# Swap by swap: designing a nanobody against a DUF4325 protein

The target is a DUF4325 domain-containing protein from Burkholderiales.

Target sequence: MDEHVIVDFNKIQGPVYTGRARGEALRAQYQLDLMDDKSAQVDVIIPENTYTVSSSFFLGLFGPSVVKAGSVELFKQRFHFRAPEFMSSIIDDHAAKALQGRTLLSH

Starting nanobody, numbered sequentially along the chain: DVQLVESGGGLVQPGGSLRLSCAASGFGDNSINEGWFRQAPGKEREFIGAIRIKESSPFYAVSEKGRFTISRDNSKNTLYLQMNSLRPEDTAVYYCAAAYYDRLRGSIDLYWGQGTLVTVSS

Here is the predicted structure of the unmutated complex.
Amino acid sequence: MDEHVIVDFNKIQGPVYTGRARGEALRAQYQLDLMDDKSAQVDVIIPENTYTVSSSFFLGLFGPSVVKAGSVELFKQRFHFRAPEFMSSIIDDHAAKALQGRTLLSH
Amino acid sequence: DVQLVESGGGLVQPGGSLRLSCAASGFGDNSINEGWFRQAPGKEREFIGAIRIKESSPFYAVSEKGRFTISRDNSKNTLYLQMNSLRPEDTAVYYCAAAYYDRLRGSIDLYWGQGTLVTVSS
């Protein structure tokens, strides 16, 4: 079954996306643990007027999905980011940080 | 070593204009965005707008109505907020902010100035 989930940052209070706990709450809201189990495709929309997405917010929201995927490349095969140009390397760095901090669990 | 210092706040009459400045030091080429936020009493901090440093391209909150203009003098590392047609509801503490991308650590850090008070009143 090809299941699709849209994580639309326009529906999240922004344009500054910070806080580990905030990311974790949104992960629960979108049921991304369950979507990972189903290998669902996830479209992530980050608006052009975004100021920033912090590593802590990214890790709370997507970190467990990156760890389950095992690599940034595999993570991005399921998670398709539509984001401002300045975010492209930032997203990769945030995802890579999740793999480096596997033993540094949620805080 | 990084520092943001706002100046230019004060008392202004409705309909007036005010220009805020934010002097940045210690950021080098790692500052991605510099921007303005404000916080009125009893309200949450509100994004006004920012400039993407590399492109010298300003962008504004969706709610912004065109009374405020953001610019930057790169030779002085100074960000500006020009505010026109000021109204009593613009009364707030105005904060300068920088998004600093530390590529060596793979992190983005947010730095805030201490704020400058703008009061719009007769």

Every structure and every change in binding described here is a computer model's prediction, and none has been measured.

## 1. Asn33→Phe

The first candidate replaces the binder's polar Asn33, in CDR1, with an aromatic ring. The model cannot place the starting nanobody reliably on the target, so the old contacts are unknown.

The candidate ranks lower. Its placement is also uncertain, leaving no contacts to explain why. The starting design remains the parent, the best so far and the base for the next swaps.

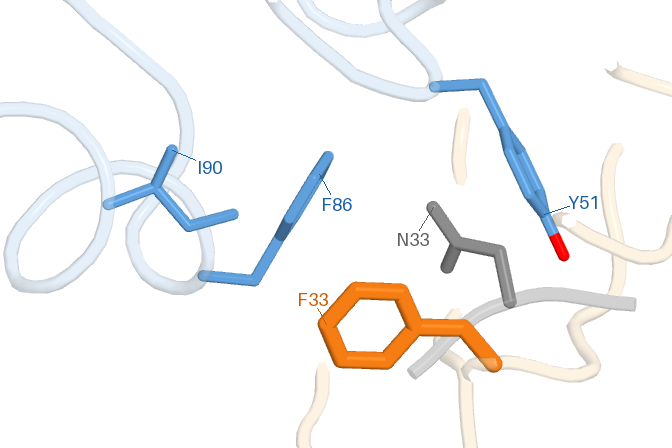
Asn33→Phe with target Tyr51, Phe86 and Ile90; close-ups show the old side chain in gray, the new one in orange and target residues in blue. Dashes in these pictures mark polar contacts in a single prediction; a bond that most other predictions lack is treated as absent in the text.

## 2. Glu34→Met + Arg52→Asn + Ile108→Thr

These swaps remove charges from CDR1 and CDR2 and make CDR3 more polar, at positions with no established contacts. Together they are predicted to be damaging. No dependable pose emerges, and the loss cannot be pinned on any one swap.

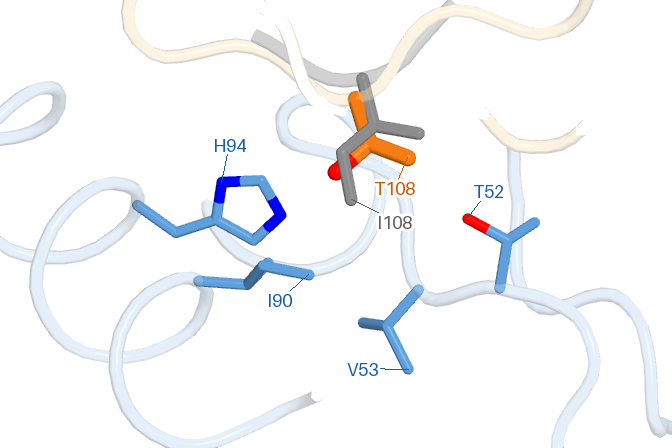
Ile108→Thr with target Thr52, Val53, Ile90 and His94.

## 3. Gly35→Leu + Ala98→Leu + Leu110→Ala

The binder gains bulk at Gly35 in CDR1 and Ala98 in CDR3, and sheds some at Leu110, also in CDR3. None has known partners. By the model, this candidate is less likely to bind. It still lacks a convincing pose, so the cause stays open.

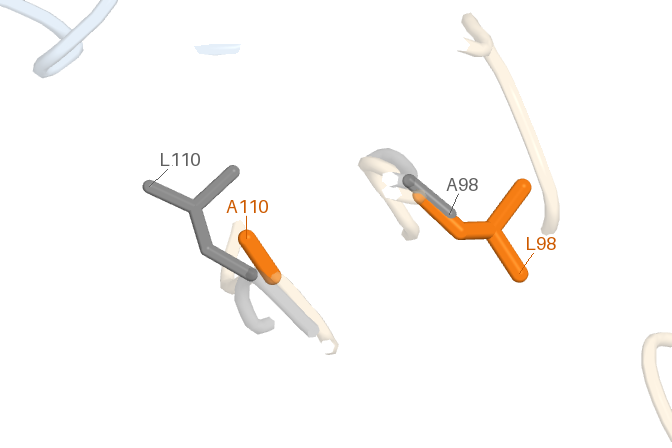
Leu110→Ala and Ala98→Leu, with the old binder laid onto the new pose and no target residue close enough to draw.

## 4. Leu110→Glu

Now the binder's Leu110, with its contacts still undefined, changes alone to a negatively charged glutamate. The modelled interface improves, and this candidate becomes the parent.

The nanobody settles into a pose in which Glu110 grazes target Val16, Thr18, Tyr51 and Thr52. A polar side chain may suit this spot better than a greasy one, though such light contacts do not fully explain the gain.

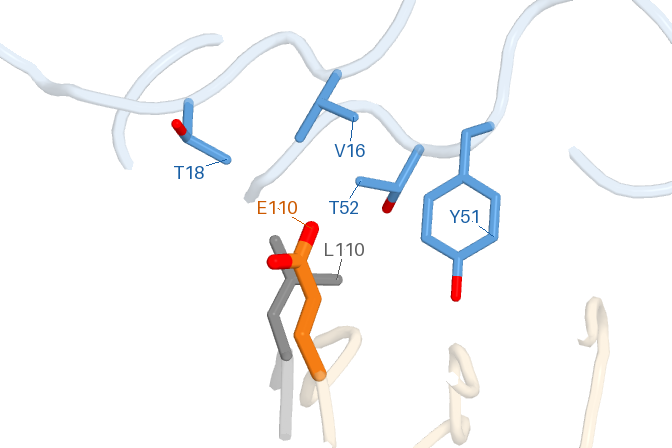
Leu110→Glu with target Val16, Thr18, Tyr51 and Thr52.

## 5. Tyr101→Thr

In CDR3, Tyr101 lies against target Ile90 and Asp93 and hydrogen-bonds to the aspartate. The smaller threonine ranks higher and is carried forward.

Thr101 has no lasting contact of its own. Elsewhere, however, binder Ile32 now meets target Ile90, binder Ala99 meets target Thr52, and the backbone of binder Ile108 hydrogen-bonds to target Ser55. Removing the rigid ring probably lets the surrounding loops seat better.

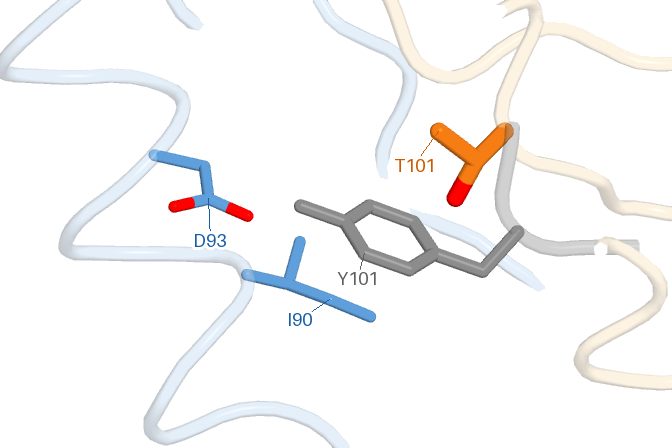
Tyr101→Thr with target Ile90 and Asp93.

## 6. Phe59→Tyr + Ala97→Val + Gly106→Ala

Phe59, in CDR2, rests on the target loop formed by Asn49, Thr50 and Tyr51. In CDR3, the backbones of Ala97 and Gly106 hydrogen-bond to target Tyr51 and Lys97, respectively. Each swap adds a little bulk.

The modelled interaction gets far weaker, and the pose is no longer reliable. Crowding near target Tyr51 is one possibility, but the effects of the swaps cannot be separated.

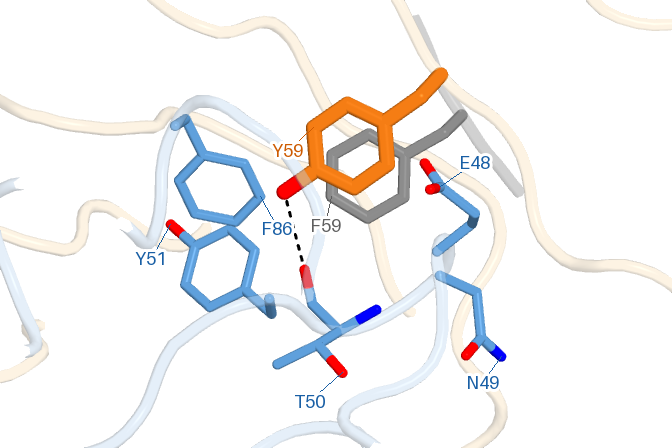
Phe59→Tyr with target Glu48, Asn49, Thr50, Tyr51 and Phe86.

## 7. Gly28→Thr

Gly28 sits in CDR1 and makes no consistent contact with the target. With threonine there, the modelled interface deteriorates.

Thr28 finds no partner either, while binder Ile32, Ala97 and Ala99 lose their respective links to target Ile90, Tyr51 and Thr52. Glycine allows backbone shapes that a branched residue resists, so the swap may reshape the loop and disturb its neighbours.

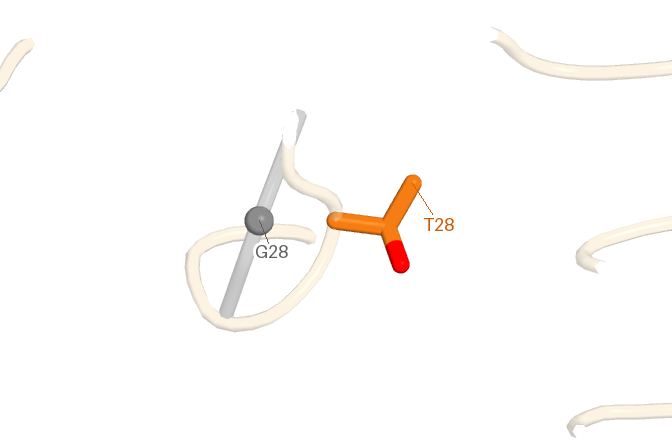
Gly28→Thr, with the old binder laid onto the new pose and no target residue near enough to show.

## 8. Thr101→Arg

The parent's Thr101 has no stable hold on the target. Replacing it with a long, positively charged arginine is predicted to be advantageous, and the swap joins the parent.

Arg101 forms a salt bridge with Asp93 on a target helix, which apparently outweighs the lost contact between binder Ile108 and target Ile90. Tyrosine also reached Asp93, but flexible arginine may do so with less strain, and it brings a complementary charge.

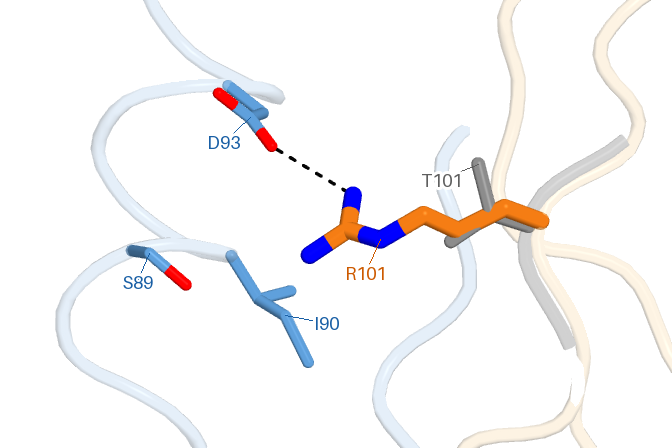
Thr101→Arg with target Ser89, Ile90 and Asp93.

## 9. Ala50→Leu + Gly106→Arg + Ser107→Gln

Ala50, in CDR2, sits against target Tyr51. In CDR3, the Gly106 backbone bonds to target Lys97, while Ser107 brushes target Ser55 and Lys97.

This candidate ranks far lower, and the model cannot settle on a placement. Leucine could crowd target Tyr51, or arginine could repel target Lys97, but neither idea is tested alone.

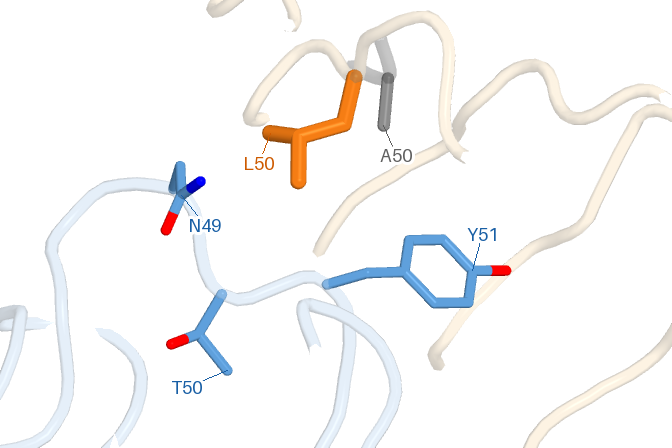
Ala50→Leu with target Asn49, Thr50 and Tyr51.

## 10. Ile32→Val

Ile32, in CDR1, spans the target's hydrophobic helix residues Phe86 and Ile90. Valine is one carbon smaller. The swap is predicted to be severely damaging.

Val32 keeps target Phe86 but no longer reaches Ile90. Hydrogen bonds from binder Glu44 to target Gln13 and from binder Ile108 to target Ser55 also vanish, although binder Arg101 gains contact with target Ser89. The shorter side chain seems to shift how the whole nanobody sits.

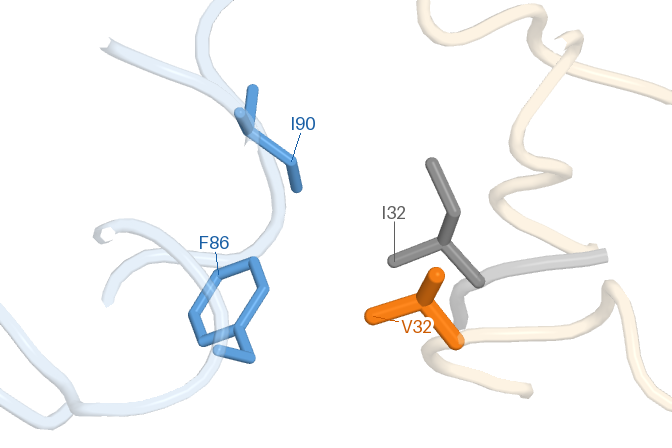
Ile32→Val with target Phe86 and Ile90.

## 11. Phe59→Asn

Binder Phe59, whose ring covers target Asn49, Thr50 and Tyr51, becomes a smaller, polar asparagine. The modelled interface deteriorates sharply.

Asn59 does not stay in touch with the target, and binder Arg52 loses its hydrogen bond to the backbone of target Glu48. The ring's broad surface probably helps hold CDR2 against this loop.

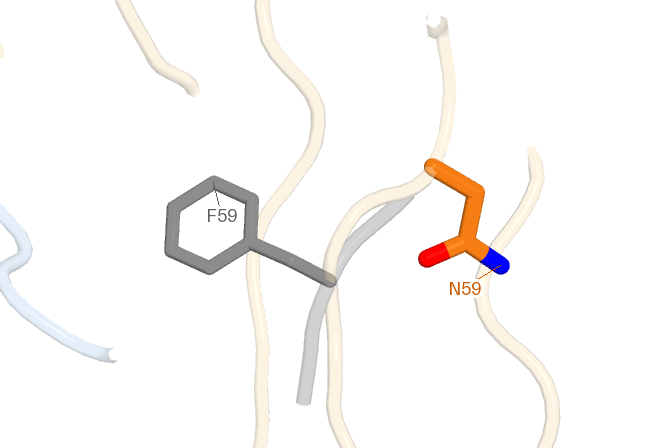
Phe59→Asn, with the old binder laid onto the new pose and no target residue within drawing range.

## 12. Ile108→Leu

Ile108, in CDR3, leans on target His94 and hydrogen-bonds through its backbone to target Ser55. Leucine has the same atoms, branched differently. The modelled interaction gets weaker.

Leu108 touches target Ile90 instead. Binder Ile32 loses that same residue, and binder Glu44 and Arg105 lose hydrogen bonds to target Gln13 and Lys97, respectively. Shape, beyond hydrophobicity alone, appears to matter here.

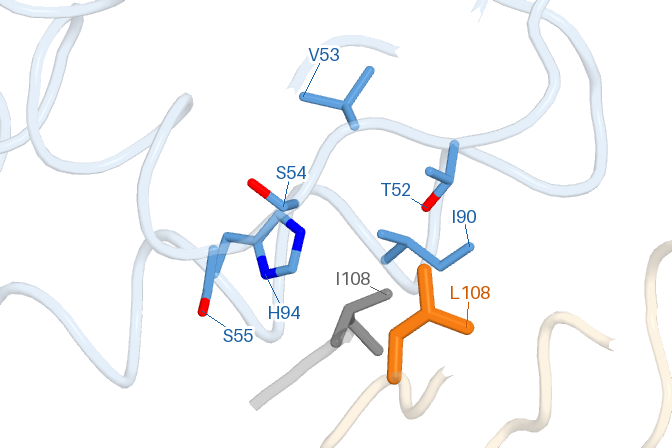
Ile108→Leu with target Thr52, Val53, Ser54, Ser55, Ile90 and His94.

## 13. Phe59→Gly

This swap removes the entire side chain that binder Phe59 lays across target Asn49, Thr50 and Tyr51. The candidate is much less likely to bind, by the model.

Gly59 keeps no regular contact. Since asparagine fares similarly, the missing ring is the likeliest cause in both cases.

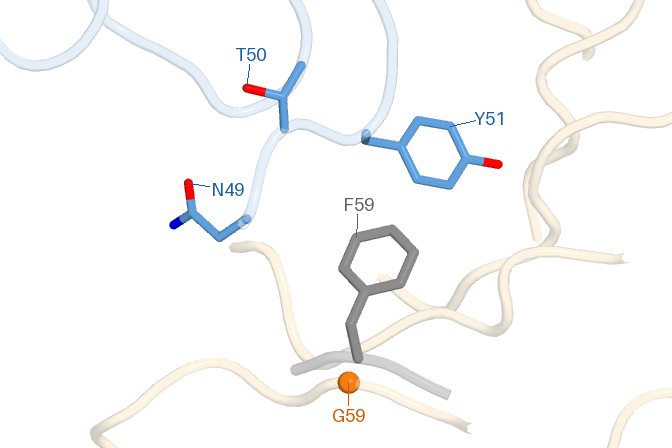
Phe59→Gly with target Asn49, Thr50 and Tyr51.

## 14. Gly35→Ser

Binder Gly35 makes only glancing contact with target Tyr51, and serine adds a small polar side chain. The candidate ranks far below the parent.

No trustworthy pose remains to inspect. A plausible reading is that glycine leaves room for the target's tyrosine, and even serine intrudes on that space.

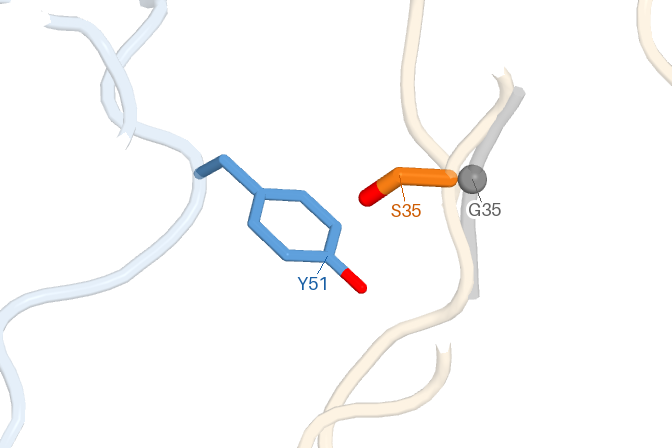
Gly35→Ser with target Tyr51, the candidate laid onto the parent's pose.

## 15. Phe59→Val + Arg101→Asn + Arg105→Trp

Binder Phe59 covers the target's Asn49 to Tyr51 stretch. In CDR3, Arg101 pairs with target Asp93, and the Arg105 backbone bonds to target Lys97.

Changing them together is predicted to be highly damaging, and the placement becomes uncertain. Giving up both the ring and the salt bridge could account for that, while tryptophan's own effect is unknown.

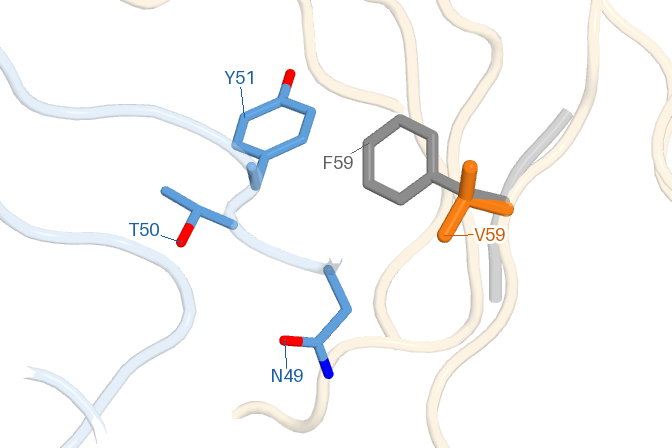
Phe59→Val with target Asn49, Thr50 and Tyr51, the candidate laid onto the parent's pose.

## 16. Ile32→Val + Ala99→Pro + Gly106→Tyr

Binder Ile32 contacts target Phe86 and Ile90. Ala99, in CDR3, sits against target Tyr51 and Thr52, with a backbone hydrogen bond to the former. Binder Gly106 offers only a backbone bond to target Lys97.

The modelled interaction gets stronger, and all three swaps enter the parent.

Tyr106 lies along target Asp93, Ala96, Lys97 and Gln100. Pro99 stays against target Tyr51 and Thr52 without the hydrogen bond, and Val32 touches only target Phe86. Binder Asn33 gains a bond to the backbone of target Thr50, while binder Phe47 and Phe59 reach target Val16 and Pro15, respectively. In exchange, binder Glu44 and Glu110 let go of target Gln13 and Thr18, and binder Ile108 loses its backbone-to-backbone bond with target Ser55.

Valine alone was predicted to be very costly, so the other swaps presumably compensate or change its setting. Tyrosine's added surface and proline's stiffness are both plausible contributors, but neither is isolated.

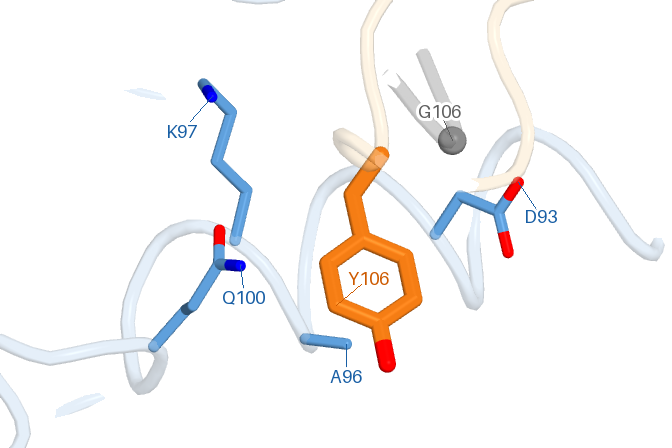
Gly106→Tyr with target Asp93, Ala96, Lys97 and Gln100, the old binder laid onto the new pose.

## 17. Ser107→Gln

Binder Ser107 skims target Ser55 and Lys97, and glutamine offers a longer polar arm. The swap is predicted to be tolerated, ranking about level with the parent, which keeps its serine.

Gln107 rests against target Lys97 and hydrogen-bonds to it. That bond may only repay the cost of ordering flexible side chains and displacing their water.

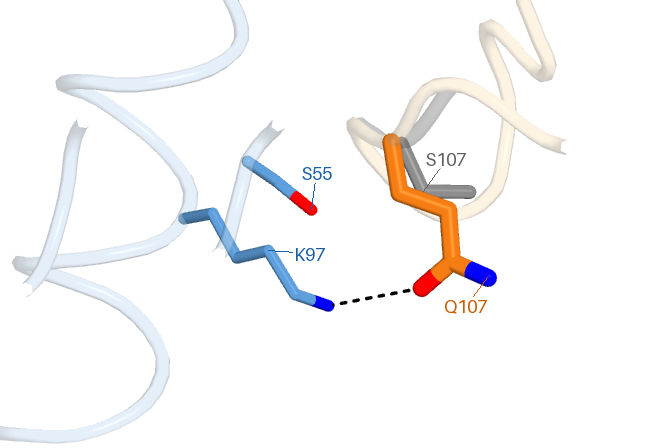
Ser107→Gln with target Ser55 and Lys97.

## 18. Pro99→Met

Binder Pro99, nestled against target Tyr51 and Thr52, gives way to a long, flexible methionine. The candidate ranks lower, so proline stays.

Met99 retains both partners, restores the backbone bond to target Tyr51 and reaches target Phe86. Yet the recently gained contacts of binder Asn33, Phe47 and Phe59 disappear, and binder Glu55 comes close to the like-charged target Glu85. The larger residue seems to gain locally at the expense of the wider fit.

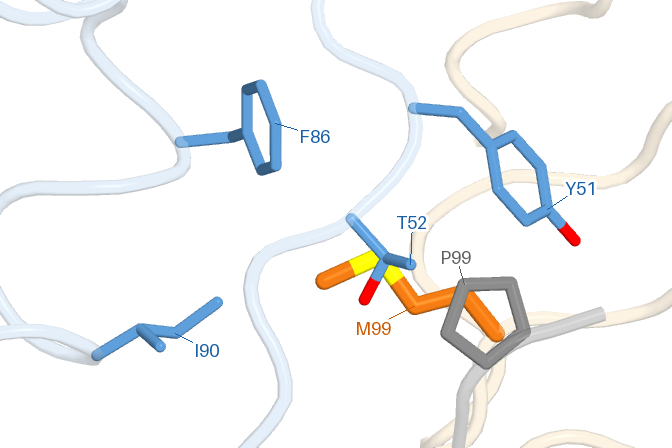
Pro99→Met with target Tyr51, Thr52, Phe86 and Ile90.

## The resulting design

Candidate 16 is the best overall. It carries Ile32→Val + Ala99→Pro + Tyr101→Arg + Gly106→Tyr + Leu110→Glu, ranks far higher than the start, and has a confidently predicted interface.

Final sequence: DVQLVESGGGLVQPGGSLRLSCAASGFGDNSVNEGWFRQAPGKEREFIGAIRIKESSPFYAVSEKGRFTISRDNSKNTLYLQMNSLRPEDTAVYYCAAPYRDRLRYSIDEYWGQGTLVTVSS

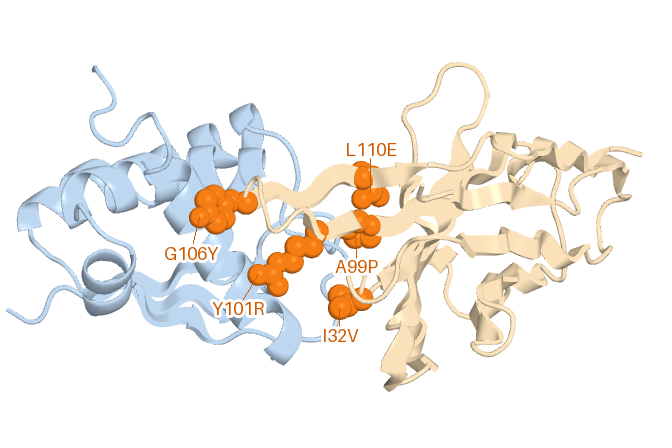
The final complex, with the target in pale blue, the binder in pale orange and side chains that differ from the start as orange spheres.

## What this target wants from a binder

The predictions favor a close-fitting cradle for target Tyr51. The binder supplies aromatic walls from framework Phe37 and Phe47 and from CDR2's Phe59, which between them also cover target Pro15 and Val16. Compact Gly35, Ala50 and Pro99 appear to leave the tyrosine room, while Asn33, Glu110 and the backbones of Ala97 and Ala98 hydrogen-bond to it. Binder Arg52 holds the same loop at the backbone of target Glu48.

Along the target's helical face, the model favors a long, positive side chain at binder position 101 to pair with target Asp93. Around it, the best design sets Val32 against target Phe86, Ile108 against target Ile90 and His94, and Tyr106 across target Asp93, Ala96, Lys97 and Gln100. Binder Val32, Pro99 and Tyr106 are supported as a set and are best kept together.

On the binder, the predictions argue against removing the ring at 59, adding side chains to the glycines at 28 and 35, shortening Ile32 by itself, or using leucine at 108 or methionine at 99. Extra contacts at one position are no guarantee of a higher rank, so each swap is best judged by what happens across the whole modelled interface.